# Side-chain recognition between a minibinder and a Campylobacterales ATP-binding protein

The target was an ATP-binding protein from Campylobacterales, or possibly one domain of it.

Target sequence: MFKRISSPVQSARITKMVLGIKDAFNDDKDPLNNACEALDLVVKFKKEHPQDFNELFEILKDLIQEYEQNPDEIKQNLKEILK

Starting minibinder: SDKKKEKLATKLISAAESFKRSAEGADEELKLVAALTSEAIILFAKFLTGEISPEEFFEALFRIIKKMTPEQFSSVLKIARKLFKKLKKKLKKQ

Co-folded model of the target and the binder:
């Protein structure tokens, strides 16, 4: 899936940021604060790692293209990951 | 509660439409970024109230993201962050 990632360090930085976003939404008591925390993480990631941010965006576009070609398969995979 | 989510959604939609309106006199690039940002925030508001499912929310969001360059995506995120933080501060004063 992430064929554009060229190093273990880049992979770890992207993964940590994505897990931080998921963790921000573990509690649904304050959705505005959750969204603020998620946006803080992504904006900070772009500022600190602009090349990794560009790579993340390309990965996201690849995922969107895969979804458009085979939406049922991607929906099933996302359900398993987000359990 | 459901009433809190509906009230938040109304405020998010109002903020998004006000921002888009404030950009009407700007150049075409900023007008596009403002429209994309407003559309994304309105989708989030619909998701909060249950008007759309999580799957419908992400499908619609993917269509918006597909239209963006990486710099437009960054701009949309930065603007959304500023709008959400302003709203968060305003609600804490109430």
């Amino acid at each position: 899936m992430f064929k554009r990632i060229s190093s273990p360090v880049q992979s770890a930085r992207i993964t940590k940021m994505v897990l931080g976003i998921k963790d921000a939404f573990n509690d649904d008591k304050d959705p505005l604060n959750n969204a603020c925390e998620a946006l803080d993480l992504v904006v900070k990631f772009k500022k600190e790692h602009p090349q990794d941010f560009n790579e993340l965006f390309e990965i996201l576009k690849d995922l969107i293209q895969e979804y458009e070609q085979n939406p049922d398969e991607i929906k099933q995979n996302l359900k398993e990951i987000l359990k | 509660s459901d009433k809190k989510k509906e009230k938040l959604a109304t405020k998010l939609i109002s903020a998004a439409e006000s921002f888009k309106r404030s950009a009407e006199g700007a150049d075409e690039e900023l007008k596009l970024v403002a429209a994309l940002t407003s559309e994304a925030i309105i989708l989030f508001a619909k998701f909060l109230t249950g008007e759309i499912s999580p799957e419908e929310f992400f499908e619609a969001l993917f269509r918006i993201i597909k239209k963006m360059t990486p710099e437009q995506f960054s701009s949309v995120l930065k603007i959304a962050r500023k709008l959400f933080k302003k709203l968060k501060k305003k609600l804490k004063k109430q």

Every structure and binding effect described here was computed rather than measured.

## Candidate 1

With glutamate in place of Lys66, arginine in place of Glu71 and isoleucine in place of Phe84, the binder was predicted to form its complex far less readily. The first two edits removed salt bridges to the target's Glu68 and Lys46, leaving like charges together at Glu68. Isoleucine reached target Cys36 but lost Ala35 and Leu39. The starting design remained the reference.

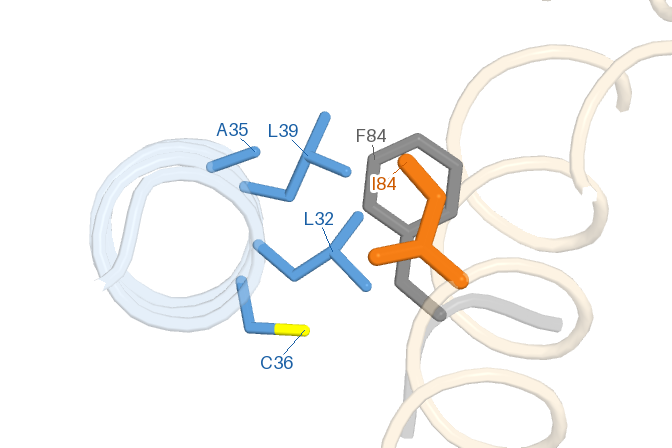
Isoleucine (orange) in place of Phe84 (gray), with target Leu32, Ala35, Cys36 and Leu39 (blue). Only one of the repeated predictions is pictured each time, with dashes for its possible hydrogen bonds; the description keeps to bonds found in a majority of the models.

## Candidate 2

Introducing valine in place of Pro70 and phenylalanine in place of Leu77 improved predicted binding. On the binder's fourth helix, valine kept proline's contact with target Phe57 and added Phe53 and Asn54. Position 77 turned from target Phe53 to Leu39 and Val42, and binder Ala80 also met Leu39. Broader hydrophobic coverage probably helped, and both edits entered the new reference.

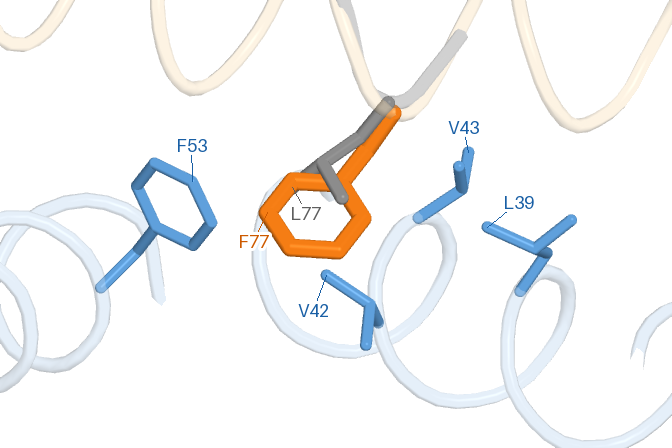
Phenylalanine in place of Leu77, with target Leu39, Val42 and Phe53.

## Candidate 3

The variant with glutamine in place of Lys5 and valine in place of Ala80 underperformed the reference in modelled binding. Neutral glutamine, on the first helix, lost a salt bridge to target Asp28 and only grazed Pro31. Valine, despite its bulk, found no partner beyond target Leu39. Neither edit was kept.

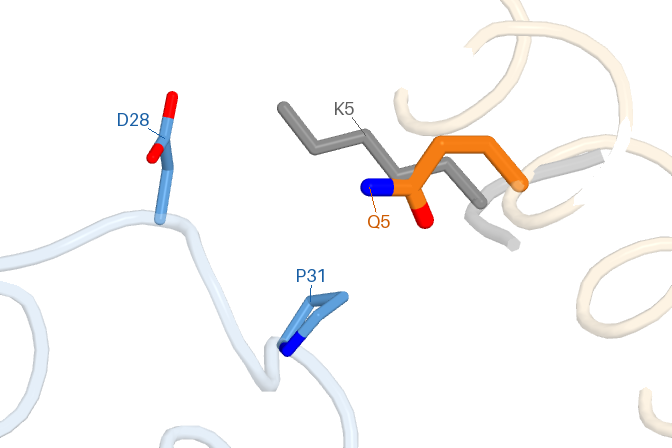
Glutamine in place of Lys5, with target Asp28 and Pro31.

## Candidate 4

When arginine was put in place of Lys4, glycine in place of Leu48 and methionine in place of Phe84, predicted recognition deteriorated sharply. No reliable complex emerged. In the reference, Lys4 had hydrogen-bonded to the target's Lys29 backbone, while the other two covered target Pro31, Leu32, Ala35 and Leu39. Glycine may also have loosened the second helix.

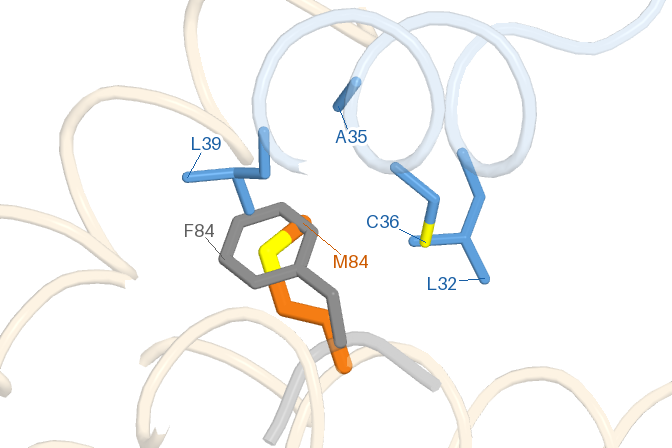
Methionine in place of Phe84, with target Leu32, Ala35 and Leu39.

## Candidate 5

Given tyrosine in place of Phe44, isoleucine in place of Leu48 and methionine in place of Phe58, the binder was expected to form its complex more readily. On the second helix, tyrosine preserved ring contacts with target Phe25 and Ala35, and added packing and a backbone hydrogen bond at Pro31. Isoleucine met that same proline, as leucine had.

On the third helix, flexible methionine reached target Tyr67 and Leu78, whereas phenylalanine had found no lasting partner. The individual contributions could not be separated, and all three edits passed into the new reference.

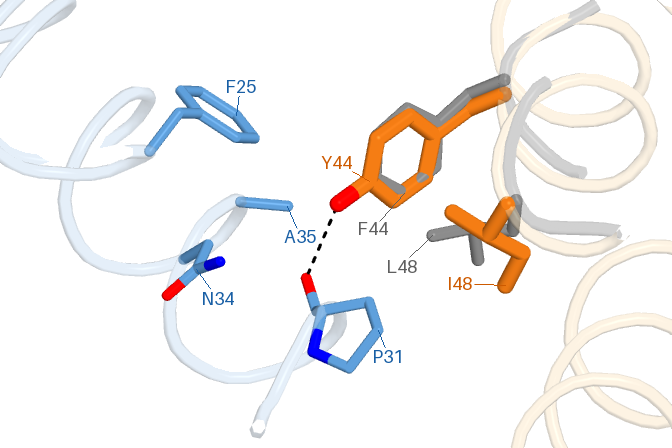
Tyrosine in place of Phe44 and isoleucine in place of Leu48, with target Phe25, Pro31 and Ala35.

## Candidate 6

Introducing threonine in place of Val70, glutamine in place of Phe73 and histidine in place of Phe77 brought a steep decline in predicted binding. The binder could not be placed with confidence. The original residues had covered target Leu39, Val42, Phe53, Phe57 and Leu60, a nonpolar surface unlikely to repay polar groups for shedding their water.

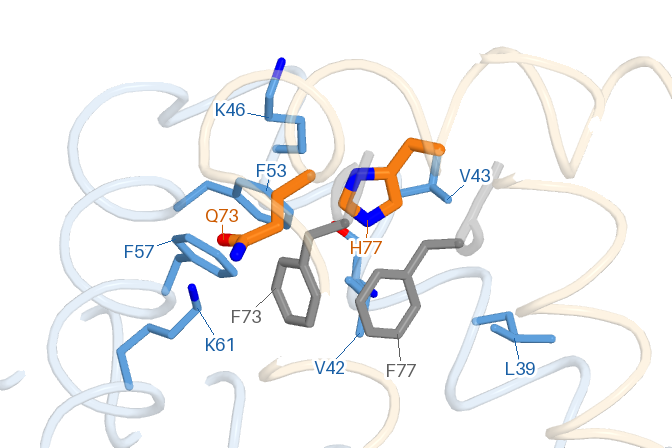
Glutamine in place of Phe73 and histidine in place of Phe77, overlaid on the reference pose by target Leu39, Phe53 and Phe57.

## Candidate 7

The variant with isoleucine in place of Lys66 and tryptophan in place of Phe77 fell far short of the reference in computed binding. Its position was uncertain. Isoleucine could not supply the salt bridge to target Glu68, and tryptophan may have been too large for the space beside target Leu39 and Val42.

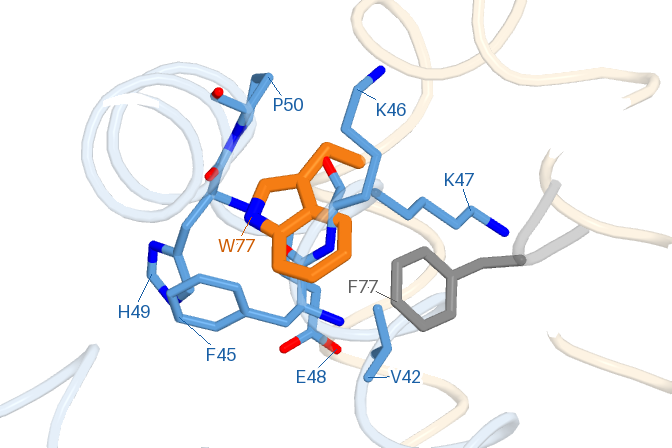
Tryptophan in place of Phe77, overlaid on the reference pose by target Val42, Phe45 and Lys46.

## Candidate 8

With tyrosine in place of Met58, arginine in place of Glu59 and histidine in place of Phe62, predicted recognition deteriorated. These third-helix positions had converged on the target's Tyr67. The new tyrosine made no stable contact, arginine lost glutamate's hydrogen bond, and histidine kept target Ile64 but released Leu63 and Tyr67.

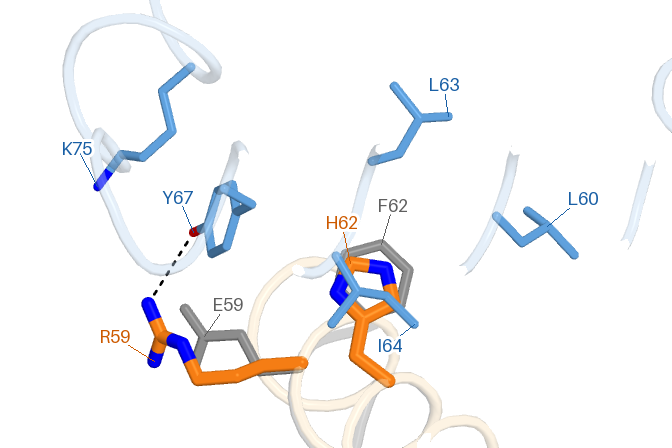
Histidine in place of Phe62 and arginine in place of Glu59, with target Leu63, Ile64 and Tyr67.

## Candidate 9

When the binder took tyrosine in place of Lys66, phenylalanine in place of Met68 and glutamine in place of Lys88, its complex was predicted to form much less readily. The old residues had made polar links to target Glu68, the Lys61 residue and Asn33, respectively. Without a trustworthy structure the cause stayed open, although tyrosine could not replace a salt bridge.

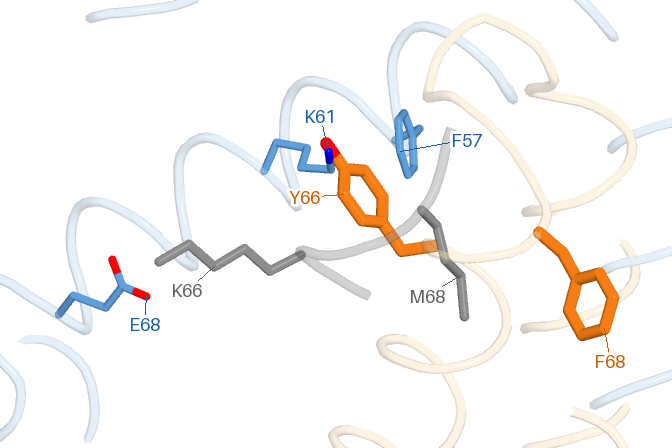
Tyrosine in place of Lys66 and phenylalanine in place of Met68, overlaid on the reference pose by target Phe57, Lys61 and Glu68.

## Candidate 10

Introducing phenylalanine in place of Tyr44 and glutamine in place of Ser74 gave a large decline in modelled binding. Phenylalanine retained the packing but lost the hydrogen bond to target Pro31. Glutamine added target Lys46 to serine's contact with Phe53, while binder Glu55 lost its salt bridge to target Lys75. These modest changes did not readily explain so large a drop.

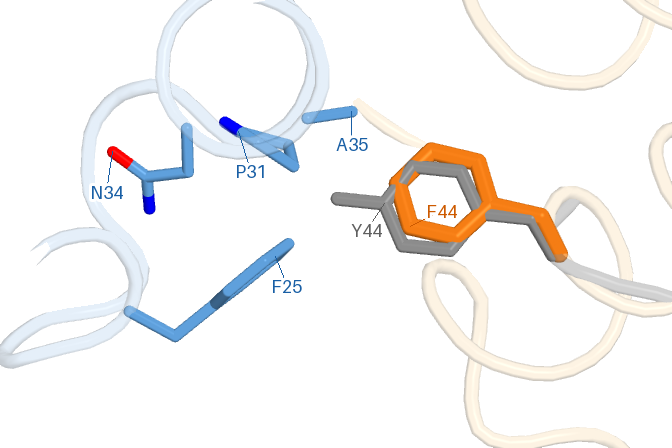
Phenylalanine in place of Tyr44, with target Phe25, Pro31 and Ala35.

## Candidate 11

The variant with glutamine in place of Glu55, tryptophan in place of Phe62 and leucine in place of Phe73 greatly underperformed the reference in predicted binding. The binder shifted, glutamine lost the salt bridge to target Lys75, and tryptophan merely brushed target Leu63. Leucine held none of the former ring's contacts with target Phe53, Phe57 and Leu60.

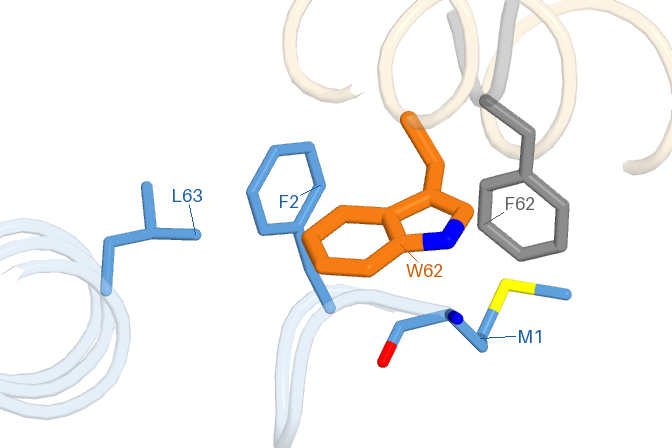
Tryptophan in place of Phe62, with the old binder overlaid on the new pose by target Met1, Phe2 and Leu63.

## Candidate 12

Once aspartate stood in place of Met68 and leucine in place of Ser74, computed recognition deteriorated severely, leaving no dependable arrangement. Binder Met68, in a loop, had bonded to target Lys61 through its backbone, which aspartate may have repositioned. Leucine may have crowded target Phe53, where the small serine had fitted.

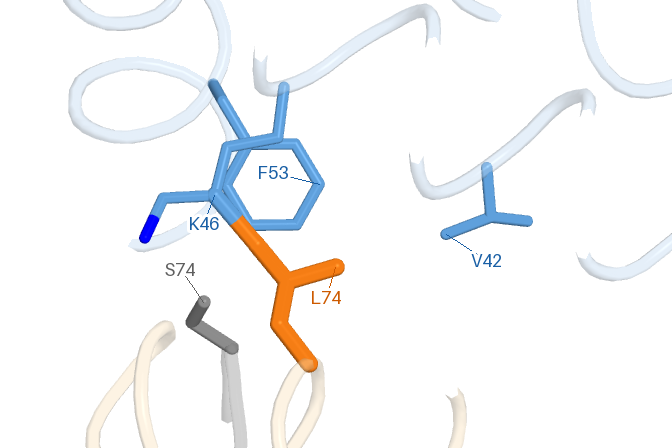
Leucine in place of Ser74, with target Val42, Lys46 and Phe53.

## Candidate 13

With phenylalanine in place of Tyr44, aspartate in place of Glu55 and alanine in place of Ser74, the complex was predicted to form about as readily as before. The hydrogen bond to target Pro31 vanished again, but aspartate kept the bridge to target Lys75, and alanine lay against target Lys46 and Phe53. This suggested that glutamine had been the main liability in candidate 10. The reference was retained.

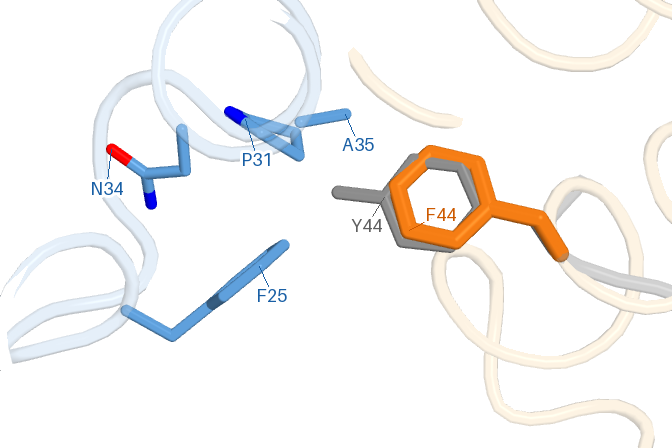
Phenylalanine in place of Tyr44, with target Phe25, Pro31, Asn34 and Ala35.

## Candidate 14

Introducing asparagine in place of Lys78 and glycine in place of Ala80 produced no appreciable shift in predicted binding. Asparagine removed a positive charge near the target's Lys46, while glycine gave up most of the contact with target Leu39. The effects may have cancelled or both been small, and neither edit was adopted.

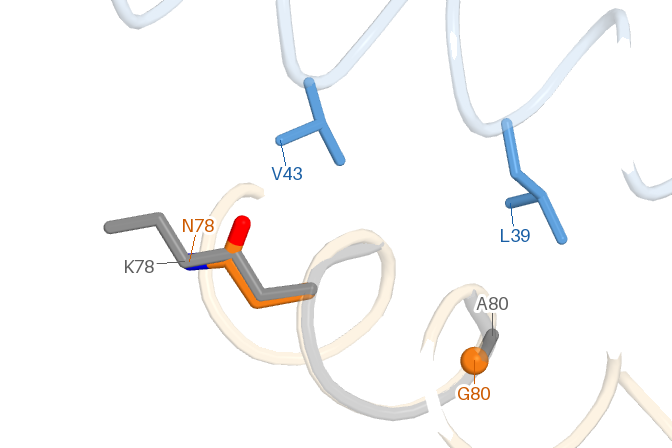
Asparagine in place of Lys78 and glycine in place of Ala80, with target Leu39 and Val43.

## Candidate 15

The variant with threonine in place of both Phe62 and Ile65, and tyrosine in place of Lys78, trailed the reference in modelled binding. The small, polar threonines still met target Ile64 but no longer covered Leu60, Leu63 or Tyr67. The new tyrosine's packing against target Val43, Lys46 and Lys47 apparently did not compensate.

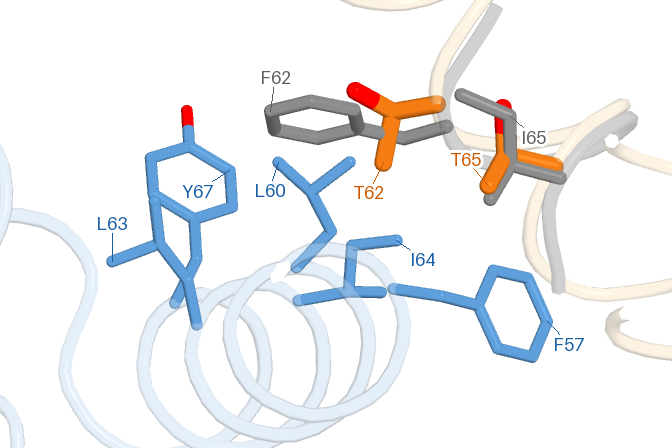
Threonines in place of Phe62 and Ile65, with target Leu60, Leu63, Ile64 and Tyr67.

## Candidate 16

When arginine was put in place of Lys66, leucine in place of Phe73 and tyrosine in place of Phe77, predicted recognition deteriorated greatly. The geometry was unresolved. Arginine preserved the charge, but leucine offered less surface to the target's aromatic patch, and tyrosine may have pushed a hydroxyl into nonpolar surroundings.

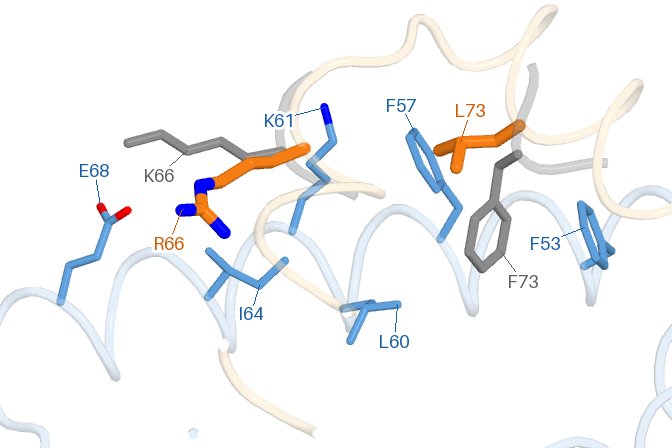
Arginine in place of Lys66 and leucine in place of Phe73, overlaid on the reference pose by target Phe53, Phe57 and Glu68.

## Candidate 17

Given tyrosine in place of Phe62, leucine in place of Phe73 and phenylalanine in place of Arg81, the binder was expected to form its complex far less readily. No credible placement was found. Losing arginine ruled out its salt bridge to target Asp40. Every replacement of binder Phe73 had also accompanied a large decline, though none was tested alone.

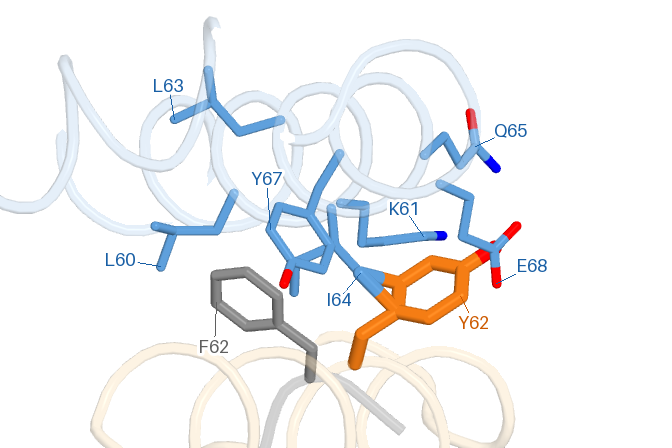
Tyrosine in place of Phe62, with target Leu63, Ile64 and Tyr67.

## Candidate 18

Introducing tyrosine in place of Thr69 and proline in place of Arg81 led to a sharp decline in computed binding, with no well-defined complex. The loop threonine had only skimmed target Phe57, whereas arginine had lain along target Leu39 and Val43 and paired with Asp40. Proline lacked that reach and charge, and probably disturbed the fourth helix.

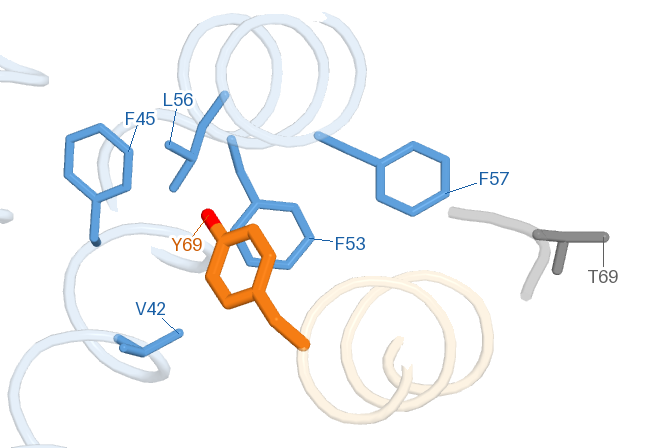
Tyrosine in place of Thr69, overlaid on the reference pose by target Phe53, Leu56 and Phe57.

## What the predictions favored

Candidate 5 was the best design overall, with predicted binding far better than at the start and a confidently modelled interface. It carried the edited residues Tyr44, Ile48, Met58, Val70 and Phe77.

Final minibinder: SDKKKEKLATKLISAAESFKRSAEGADEELKLVAALTSEAIILYAKFITGEISPEEFMEALFRIIKKMTVEQFSSVFKIARKLFKKLKKKLKKQ

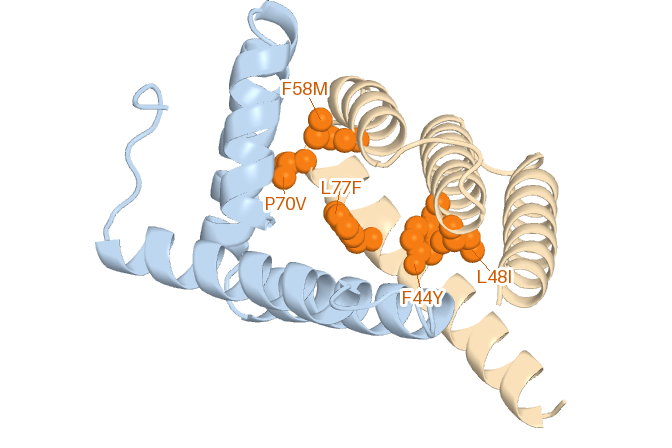
The final complex, with the target pale blue, the binder pale orange and side chains that differ from the start as orange spheres.

The predictions favored a closely fitted hydrophobic face. Binder Val70 and Phe73 covered target Phe53 and Phe57, while binder Phe77 and Phe84 flanked target Leu39. Binder Met58, Phe62 and Ile65 lined the target surface around Ile64 and Tyr67. Binder position 44 suited an aromatic ring, with the hydroxyl apparently optional.

Around this face, the favored designs paired opposite charges: an acid at binder position 55 for target Lys75, and binder Lys5, Lys66 and Arg81 for target Asp28, Glu68 and Asp40, respectively. Position 74 fared best when small, and position 78 did not appear to need its charge.

Because edits came in groups, the cautions remained inferences. The predictions disfavored polar or larger groups at binder positions 62 and 77, replacement of Phe73 or Phe84, bulk at 74, proline at 81 and loss of those salt bridges.